# Design review: a nanobody against phage regulatory protein CII

The starting design is a 122-residue nanobody (VHH) that rests its CDR2 and CDR3 loops on a largely helical surface of phage regulatory protein CII (CP76) from Betaproteobacteria. All structures and binding changes here are computational predictions, not experimental observations.

Target sequence: MYQDQFEAIALAIADSGKPFKLVAAHVFPDMKPASAYARLKACCSAAGDQRLSLGHLLMLMQFCERYDPLYFLCDELGLRRPRKREPDDEHEDEAVKLVEVINQAADTMNRAVRAMEQLKVRGGIRAVA

Starting binder: EVQLVESGGGLVQPGGSLRLSCAASGFADDDSSMSWVRQAPGKGLEWIGRIFLEISTYYNPSLESLVTISRDNSKNTLYLQMNSLRAEDTATYYCARRNPTPRGNIEYLRYWGQGTTVTVSS

The two are predicted to dock like this:
């Protein structure tokens, strides 16, 4: 959960794996590199009055391939966080259900493996080869 | 090679202050987000806070009045200033750096130092 919109923006950049200067140049392509850097830095601080427009925020999220600012908005509004649309999204709900089933099965298997590991002290798991 | 080395721990009296340091090396990117985390004896990890660049800090709300995170002008050293220390602040303190993650979960702090121990005792 994000503490504010500036944290969400900062995390989107930091976790993208892209240098801050490169993100700034992408978001503000008509500015000199030093000016773009200073502007994006100011937009990441609550202390100033510089803010990203919605269009610049979209460019940032697209370039970083991170959606932390969108997730912040969803969290604040009590909405479910969306997932990225795929070419065959007409099966979206079915895919989510299948992933949940797979995860539940994996959890069950992990519990069974741990139980079997506890039994190996008794020496019965390795049958005769 | 990526390295994080904490220092400045030790024994301090209740009500005292202490400044911890984290020296970072081997990172190619100066824009990294850096975090402080602590672990009290017999307890789980507790996130203290994070700094982005040298300008934006975010704290665990329960610790916000007690701690200050800063970074020097070189951006290779991270600091944790702790004030009005109490016995419950006895812990091993770590600096850590995030790995790119889809959701910003603390479980994805990939690069950790060895820690520095702070003991608050009379």
């Amino acid at each position: 959960m994000y503490q504010d919109q500036f944290e969400a923006i900062a995390l989107a950049i930091a976790d993208s794996g892209k240098p801050f200067k490169l993100v700034a140049a992408h978001v503000f392509p008509d500015m000199k590199p030093a000016s773009a850097y200073a502007r994006l830095k100011a937009c990441c601080s609550a202390a100033g009055d510089q803010r990203l427009s919605l269009g610049h925020l979209l460019m940032l999220m697209q370039f970083c391939e991170r959606y932390d600012p969108l997730y912040f908005l969803c969290d604040e509004l009590g909405l479910r966080r969306p997932r990225k649309r795929e070419p065959d999204d007409e099966h979206e709900d079915e895919a989510v259900k299948l992933v949940e089933v797979i995860n539940q099965a994996a959890d069950t298997m992990n519990r069974a493996v741990r139980a079997m590991e506890q039994l190996k002290v008794r020496g019965g798991i390795r049958a005769v080869a | 090679e990526v390295q994080l080395v904490e220092s400045g721990g030790g024994l301090v009296q209740p009500g005292g202050s202490l400044r911890l340091s984290c020296a970072a090396s081997g990172f190619a990117d100066d824009d990294s987000s850096m975090s402080w985390v602590r672990q009290a004896p017999g307890k789980g990890l507790e996130w203290i806070g994070r700094i982005f660049l040298e300008i934006s800090t975010y704290y665990n709300p329960s610790l916000e009045s007690l701690v200050t995170i800063s970074r020097d002008n070189s951006k290779n050293t991270l600091y944790l200033q702790m004030n009005s220390l109490r016995a419950e602040d006895t812990a091993t303190y770590y600096c850590a750096r995030r790995n790119p993650t889809p959701r910003g979960n603390i479980e994805y702090l990939r690069y950790w130092g060895q820690g520095t121990t702070v003991t608050v005792s009379s």

Numbering is sequential along each chain and follows no antibody scheme.

In CDR2, binder Arg50 and Glu54 form salt bridges with target Glu7 and Lys41, respectively. Binder Phe52, Leu53 and Ile55 together cover target Ala10, Ala14, Phe20, Lys41 and Cys44, while binder Tyr58 and Tyr59 meet the target near its N terminus. In CDR3, binder Arg98 and Pro100 contact target Asp15, and the backbone of binder Thr101 hydrogen-bonds to target Arg66.

Every edit is in the binder. Each variant is compared with its parent, the best design up to that point.

## 1. S56F

Binder Ser56, in CDR2, hydrogen-bonds to the backbone of target Cys44. Its replacement by phenylalanine is strongly disfavored by the calculation and is dropped. The variant has no reliable pose, but phenylalanine lacks the hydroxyl for that bond, and its ring is probably too bulky so near the target's main chain.

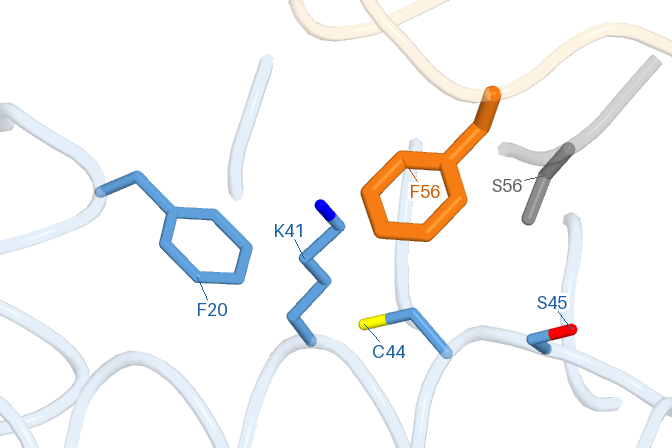
S56F beside target Phe20, Lys41, Cys44 and Ser45, with the old side chain in gray, the new one in orange and target residues in blue. Here and below, any dashes link polar atoms that lie close in one sampled model; some don't hold up in repeat predictions, and the text doesn't count them.

## 2. R98H

Histidine replaces binder Arg98, a CDR3 residue that lies against target Leu11 and forms a salt bridge with Asp15. The calculation disfavors the edit, so the parent stays. The new contacts are uncertain. Shorter and mostly uncharged at neutral pH, histidine is likely a poor substitute for arginine opposite a carboxylate.

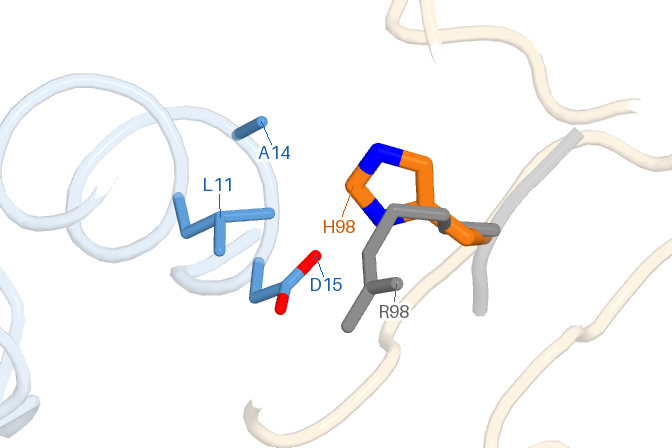
R98H with target Leu11, Ala14 and Asp15.

## 3. N99S

Binder Asn99, in CDR3, only grazes target Asp15. Serine here is neither favored nor disfavored and is not adopted. It remains just as marginal to Asp15, which suggests that neither small polar side chain contributes much to the interface.

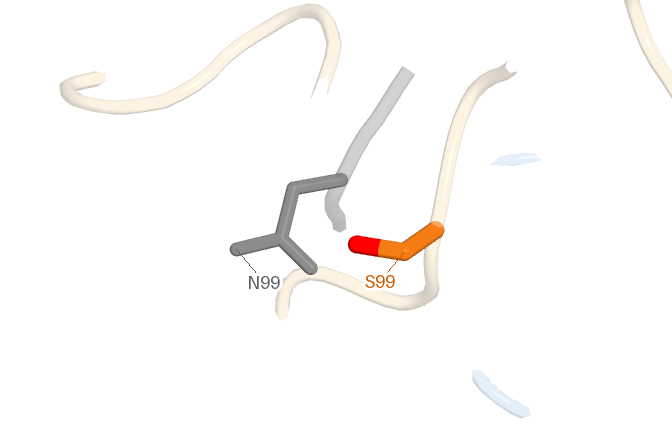
N99S, with no target residue near enough to be drawn.

## 4. F52I

This edit puts isoleucine in place of binder Phe52, whose ring covers target Ala10, Ala14, Phe20 and Cys44. The variant comes out about level with the parent, which is retained.

The pose shifts, bringing Ile52 against target Glu7, Ala10 and Leu11, and binder Leu53 against target Ala10, Ile13 and Ala14. Binder Glu54 loses its salt bridge, and binder Arg98 leaves target Leu11. The new hydrophobic packing may roughly offset these losses.

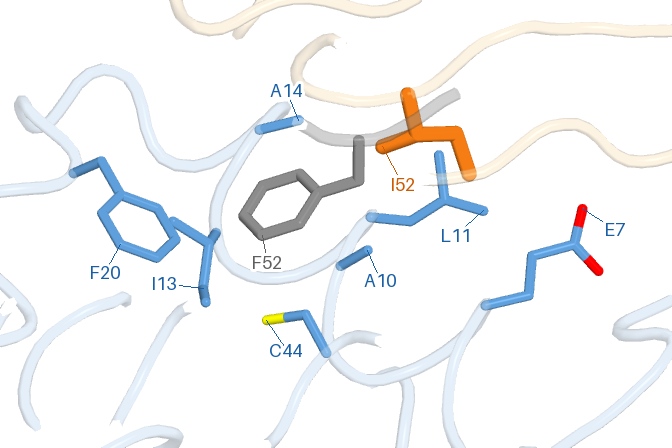
F52I among target Glu7, Ala10, Leu11, Ala14, Phe20 and Cys44.

## 5. F52Y and P102D

Binder Phe52, on that same nonpolar patch, becomes tyrosine, while binder Pro102, which just brushes target Arg66, becomes aspartate. The pair is disfavored and set aside. No dependable pose emerges. Burying a hydroxyl could be costly, as could loosening CDR3 by removing a proline, and the two effects cannot be separated.

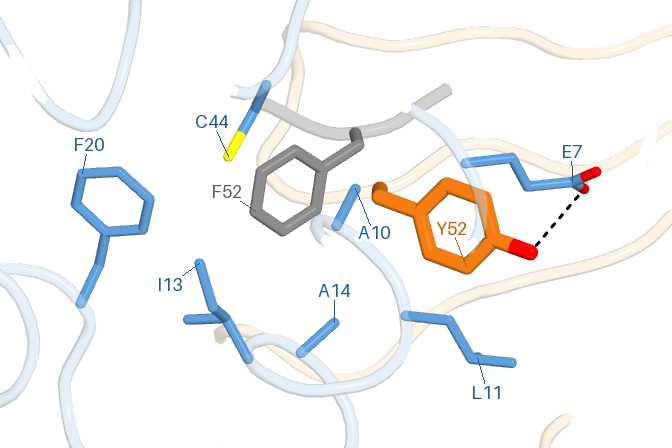
F52Y with target Ala10, Leu11, Ala14, Phe20 and Cys44.

## 6. E107P

Proline replaces binder Glu107, a CDR3 residue with no persistent target contact. The calculation favors this variant, and it becomes the parent.

Pro107 rests against target Asp15. Binder Thr101 adds a hydrogen bond to target Arg66, and binder Arg103 makes a main-chain hydrogen bond with the backbone of target Glu65. Binder Pro100 moves from target Asp15 to Gly17, while binder Arg98 gives up target Leu11. Proline may hold the loop in a better-fitting shape, and removing a negative charge near Asp15 may also help.

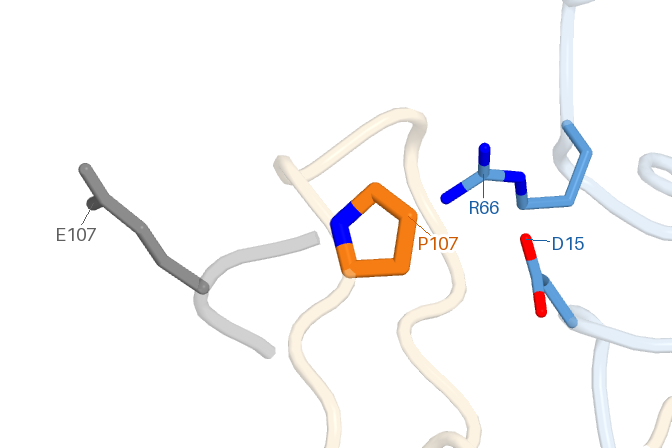
E107P near target Asp15 and Arg66, with the old binder laid onto the new pose.

## 7. Y58R and T101R

Both positions become arginine. Binder Tyr58 lies along target Gln3, Asp4 and Glu7, hydrogen-bonding to Asp4 and the Glu7 backbone. Binder Thr101 hydrogen-bonds to target Arg66 and the Asp15 backbone.

The variant is strongly disfavored, leaving the parent in place, and cannot be positioned with confidence. Losing the aromatic ring and putting a positive charge beside target Arg66 are both plausible causes.

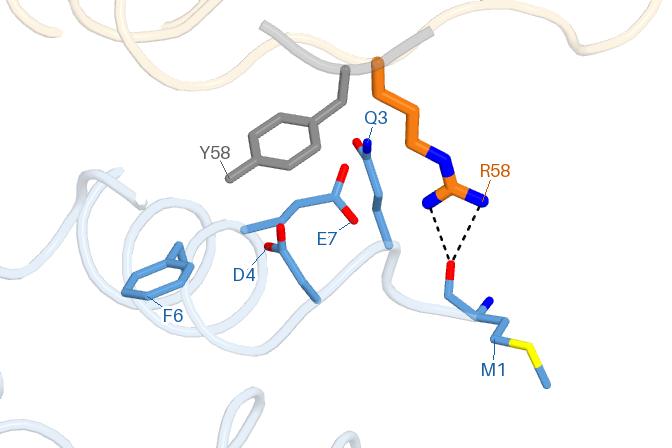
Y58R with target Met1, Gln3, Asp4, Phe6 and Glu7.

## 8. F52I and Y58A

These edits remove the ring of binder Phe52 from the patch around target Ala10 and Phe20, and that of binder Tyr58 from target Gln3, Asp4 and Glu7. The calculation disfavors the combination by a wide margin, and it is dropped.

Its contacts are unresolved. Suspicion falls on Y58A, since alanine cannot supply tyrosine's broad surface or hydroxyl and F52I alone is neutral, although that comparison uses a different parent.

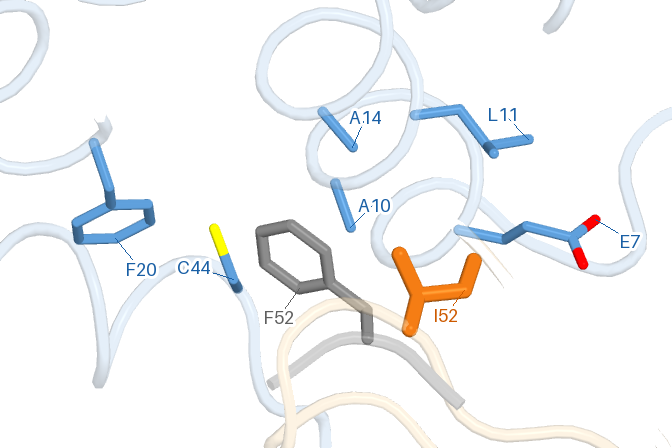
F52I beside target Glu7, Ala10, Leu11, Ala14, Phe20 and Cys44.

## 9. L53V and R103S

Binder Leu53, touching target Phe20 and Lys41, shortens to valine. Binder Arg103, which has both a salt bridge and a backbone hydrogen bond with target Glu65, becomes serine. The pair is favored, and both edits carry forward.

Val53 has no lasting contact. Ser103 loses the salt bridge but keeps the backbone bond and settles against target Tyr67. Binder Phe52 trades target Ala14, Phe20 and Cys44 for Glu7 and Leu11, while binder Ile55 picks up Phe20. Smaller side chains may let the loops seat better, though neither edit can be credited alone.

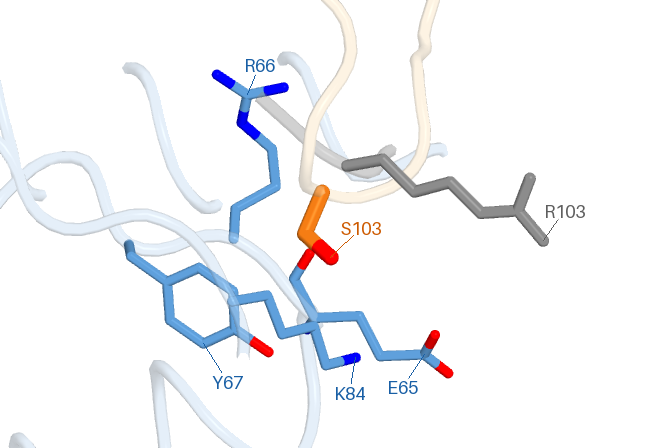
R103S with target Glu65, Arg66, Tyr67 and Lys84.

## 10. F52V

Binder Phe52 now sits on target Glu7, Ala10 and Leu11. Valine in its place is strongly disfavored and is not kept.

Val52 reaches only Ala10 and Leu11. Binder Val53 gains contacts with target Ala10, Phe20 and Lys41, but binder Arg50 loses target Leu11, and binder Ile55 loses target Phe20 and Cys44. Valine may be too small here. The earlier tolerance of isoleucine could reflect its extra carbon or help from Leu53, which this parent lacks.

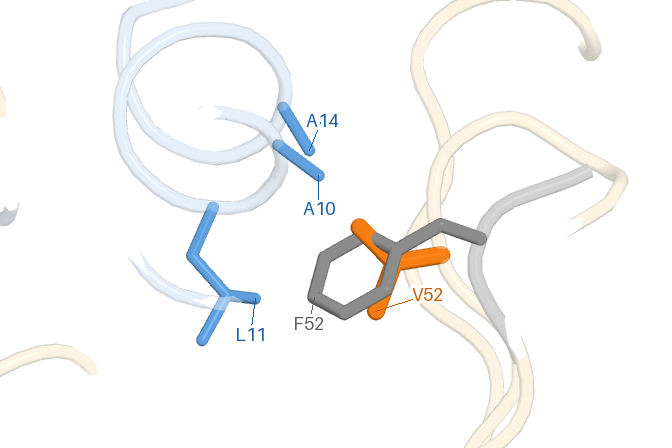
F52V against target Ala10, Leu11 and Ala14, with the old binder laid onto the new pose.

## 11. Y58K and Y108L

Lysine replaces binder Tyr58 at target Gln3, Asp4 and Glu7, and leucine replaces binder Tyr108, which makes no regular target contact. The calculation heavily disfavors the variant, so the parent stands. There is no trustworthy pose to inspect. A flexible cation probably cannot replace the ring even beside acidic residues, though Y108L could also disturb CDR3.

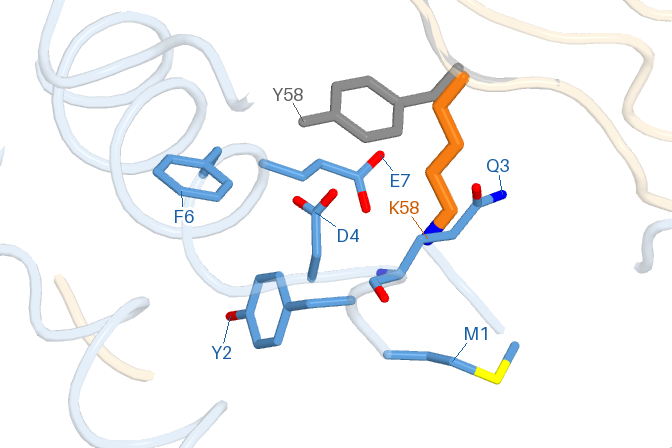
Y58K near target Gln3, Asp4, Phe6 and Glu7, with the variant laid onto the parent's pose.

## 12. E54D and P107Y

Binder Glu54, salt-bridged to target Lys41, becomes aspartate, and binder Pro107, against target Asp15, becomes tyrosine. Together they are strongly disfavored, and neither is retained. The binder's placement is uncertain. The shorter acid may struggle to reach Lys41, or tyrosine may undo a loop shape that proline supports.

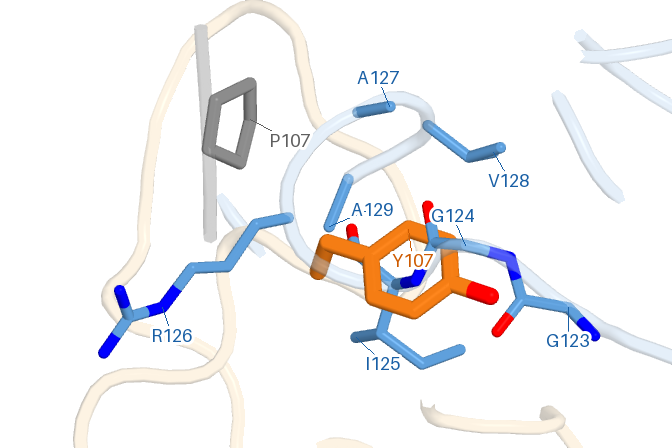
P107Y with target residues Gly123 through Ala129, the variant being laid onto the parent's pose.

## 13. I106P

Binder Ile106, in CDR3, has no consistent partner on the target. The calculation is essentially indifferent to proline here, and the parent is unchanged. Pro106 likewise makes no sustained contact, so the loop seems to accept this extra restraint without profiting from it.

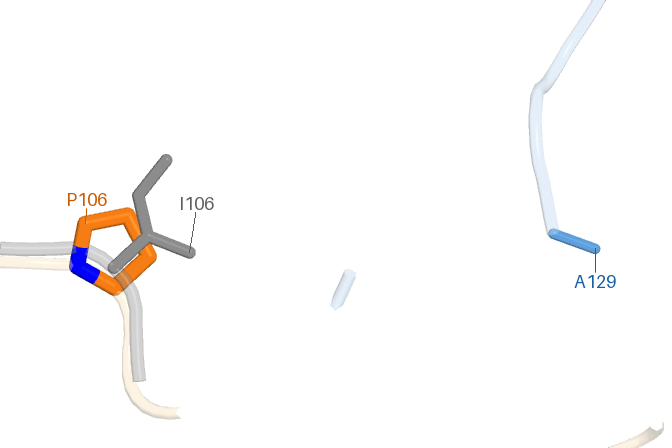
I106P with target Ala129.

## 14. L109F

Phenylalanine replaces binder Leu109, a CDR3 residue in glancing contact with target Ala129. The edit is favored by the calculation and joins the parent.

Phe109 has no stable target contact, but in CDR2, binder Phe52 regains target Ala14 and binder Ile55 adds target Ser45. Local contacts do not explain the outcome. The larger ring may act indirectly, through packing within the nanobody.

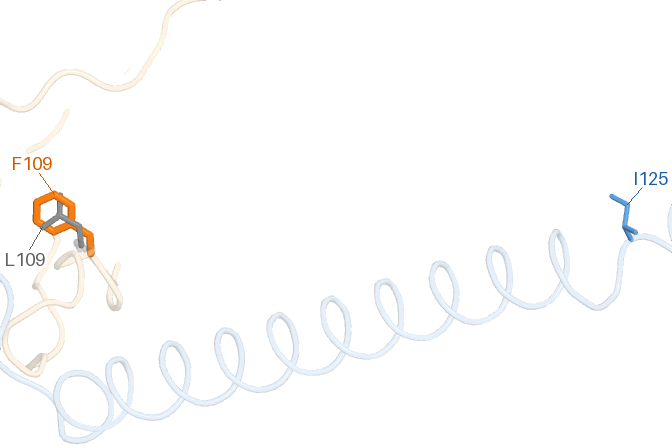
L109F with target Ile125.

## 15. R98K

Binder Arg98 forms a salt bridge with target Asp15 while lying close to the like charge of target Arg66. Lysine is disfavored here, so arginine stays.

Lys98 keeps the salt bridge, but the pose shifts and binder Ile55 loses target Ser45. Charge alone appears insufficient, and the reach and flat guanidinium group of arginine may help set the binder's position.

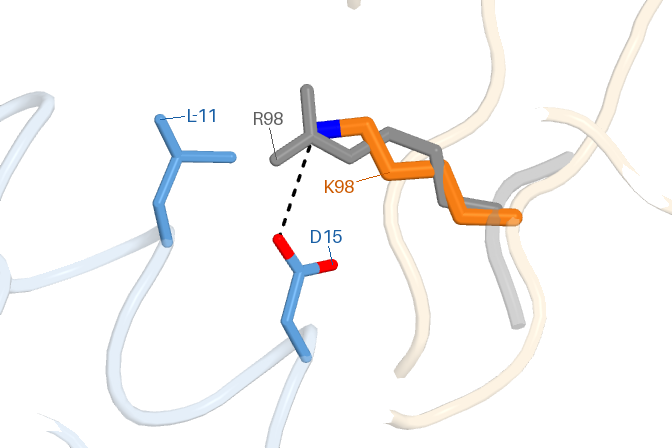
R98K beside target Leu11 and Asp15.

## 16. I55V and Y58D

Binder Ile55, in contact with target Phe20, Lys41, Cys44 and Ser45, becomes valine. Binder Tyr58, along target Gln3, Asp4 and Glu7, becomes aspartate. The calculation strongly disfavors the pair, which is discarded.

No reliable pose is available. Aspartate would remove the ring and bring a negative charge near two target acids, while valine could thin the hydrophobic packing. Either or both may be responsible.

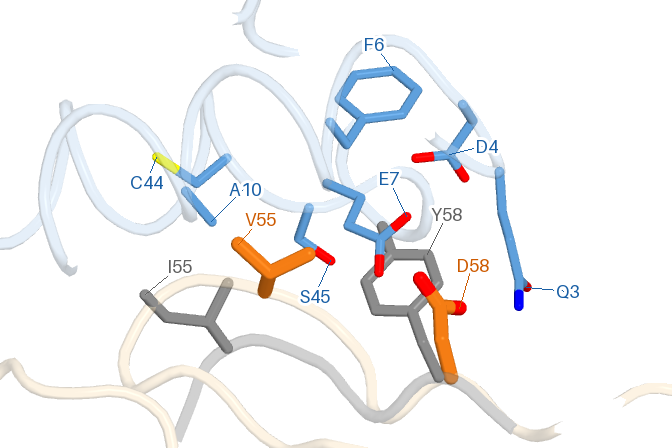
Y58D and I55V with target Gln3, Asp4, Glu7, Cys44 and Ser45, the variant being laid onto the parent's pose.

## 17. R98H

Histidine again replaces binder Arg98, now in a parent where the arginine pairs with target Asp15 but no longer touches Leu11. The edit is disfavored and is left behind. His98 contacts Asp15 and hydrogen-bonds to it without forming a salt bridge. Taken with the lysine variant, this suggests that both the charge and the shape of arginine matter.

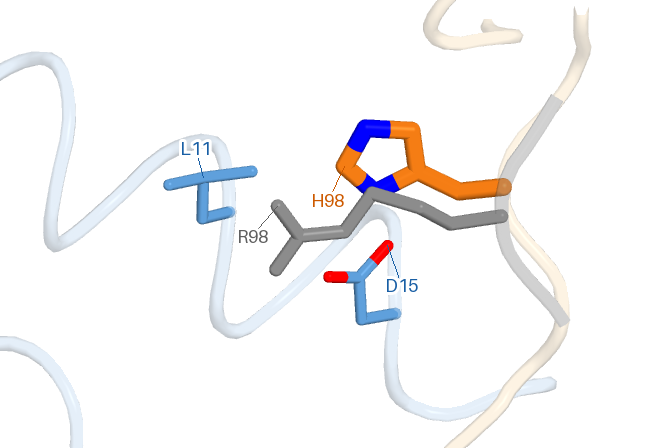
R98H beside target Leu11 and Asp15.

## 18. S33I and T101N

Binder Ser33, in CDR1 at the fringe of target Leu11 and Ala14, becomes isoleucine. Binder Thr101, hydrogen-bonded to target Asp15 and Arg66, becomes asparagine. The variant is disfavored, and the parent remains.

Ile33 meets Ala14. Asn101 keeps its backbone bonds and adds contact with Asp15, but lacks threonine's side-chain bond to Arg66. As the pose shifts, binder Phe52 moves from target Glu7 and Leu11 to Ile13 and Phe20, and binder Val53 takes over Ile55's contact with Phe20. The cost could come from the lost bond or from added bulk displacing CDR2.

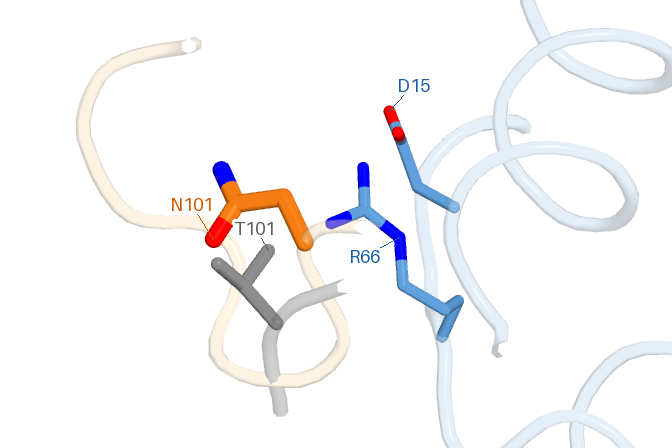
T101N with target Asp15 and Arg66.

## The final design and what the target wants

The best design is variant 14, which carries L53V, R103S, E107P and L109F. It is strongly favored over the start, and its interface is predicted with confidence.

Final binder: EVQLVESGGGLVQPGGSLRLSCAASGFADDDSSMSWVRQAPGKGLEWIGRIFVEISTYYNPSLESLVTISRDNSKNTLYLQMNSLRAEDTATYYCARRNPTPSGNIPYFRYWGQGTTVTVSS

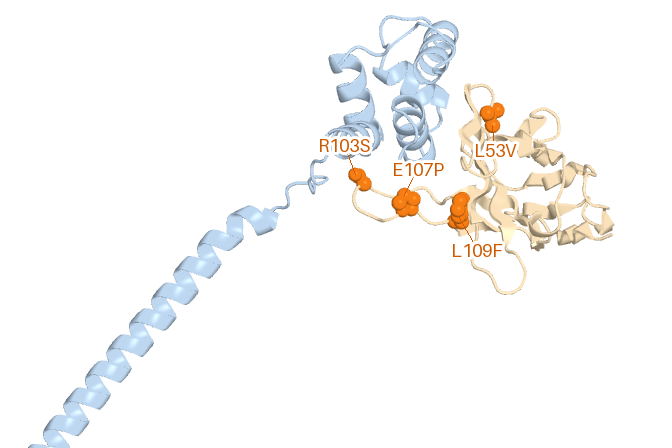
The final complex, with the target in pale blue, the binder in pale orange and side chains that differ from the start as orange spheres.

In CDR2, the predictions favor a hydrophobic center flanked by complementary charges. Binder Phe52 covers target Glu7, Ala10, Leu11 and Ala14, and binder Ile55 covers target Phe20, Lys41, Cys44 and Ser45. Binder Arg50 and Glu54 pair with target Glu7 and Lys41, though neither is edited in isolation. Binder Tyr58 offers a ring and a hydroxyl to the target's N-terminal segment. Every variant replacing it is strongly disfavored, with the caveat that each carries a second edit.

In CDR3, the predictions favor arginine at binder position 98, opposite target Asp15, and a loop whose backbone can hydrogen-bond to target Asp15, Glu65 and Arg66. The preferred loop has small polar residues at 101 and 103, proline at 107 and phenylalanine at 109, the last apparently acting indirectly. Ser103 is supported only in combination with Val53. Positions 99 and 106 tolerate the edits tried.

The binder changes to avoid, on these predictions, are a bulky ring at 56, a side chain as small as valine at 52, lysine or histidine at 98, and a charged or very small residue in place of Tyr58.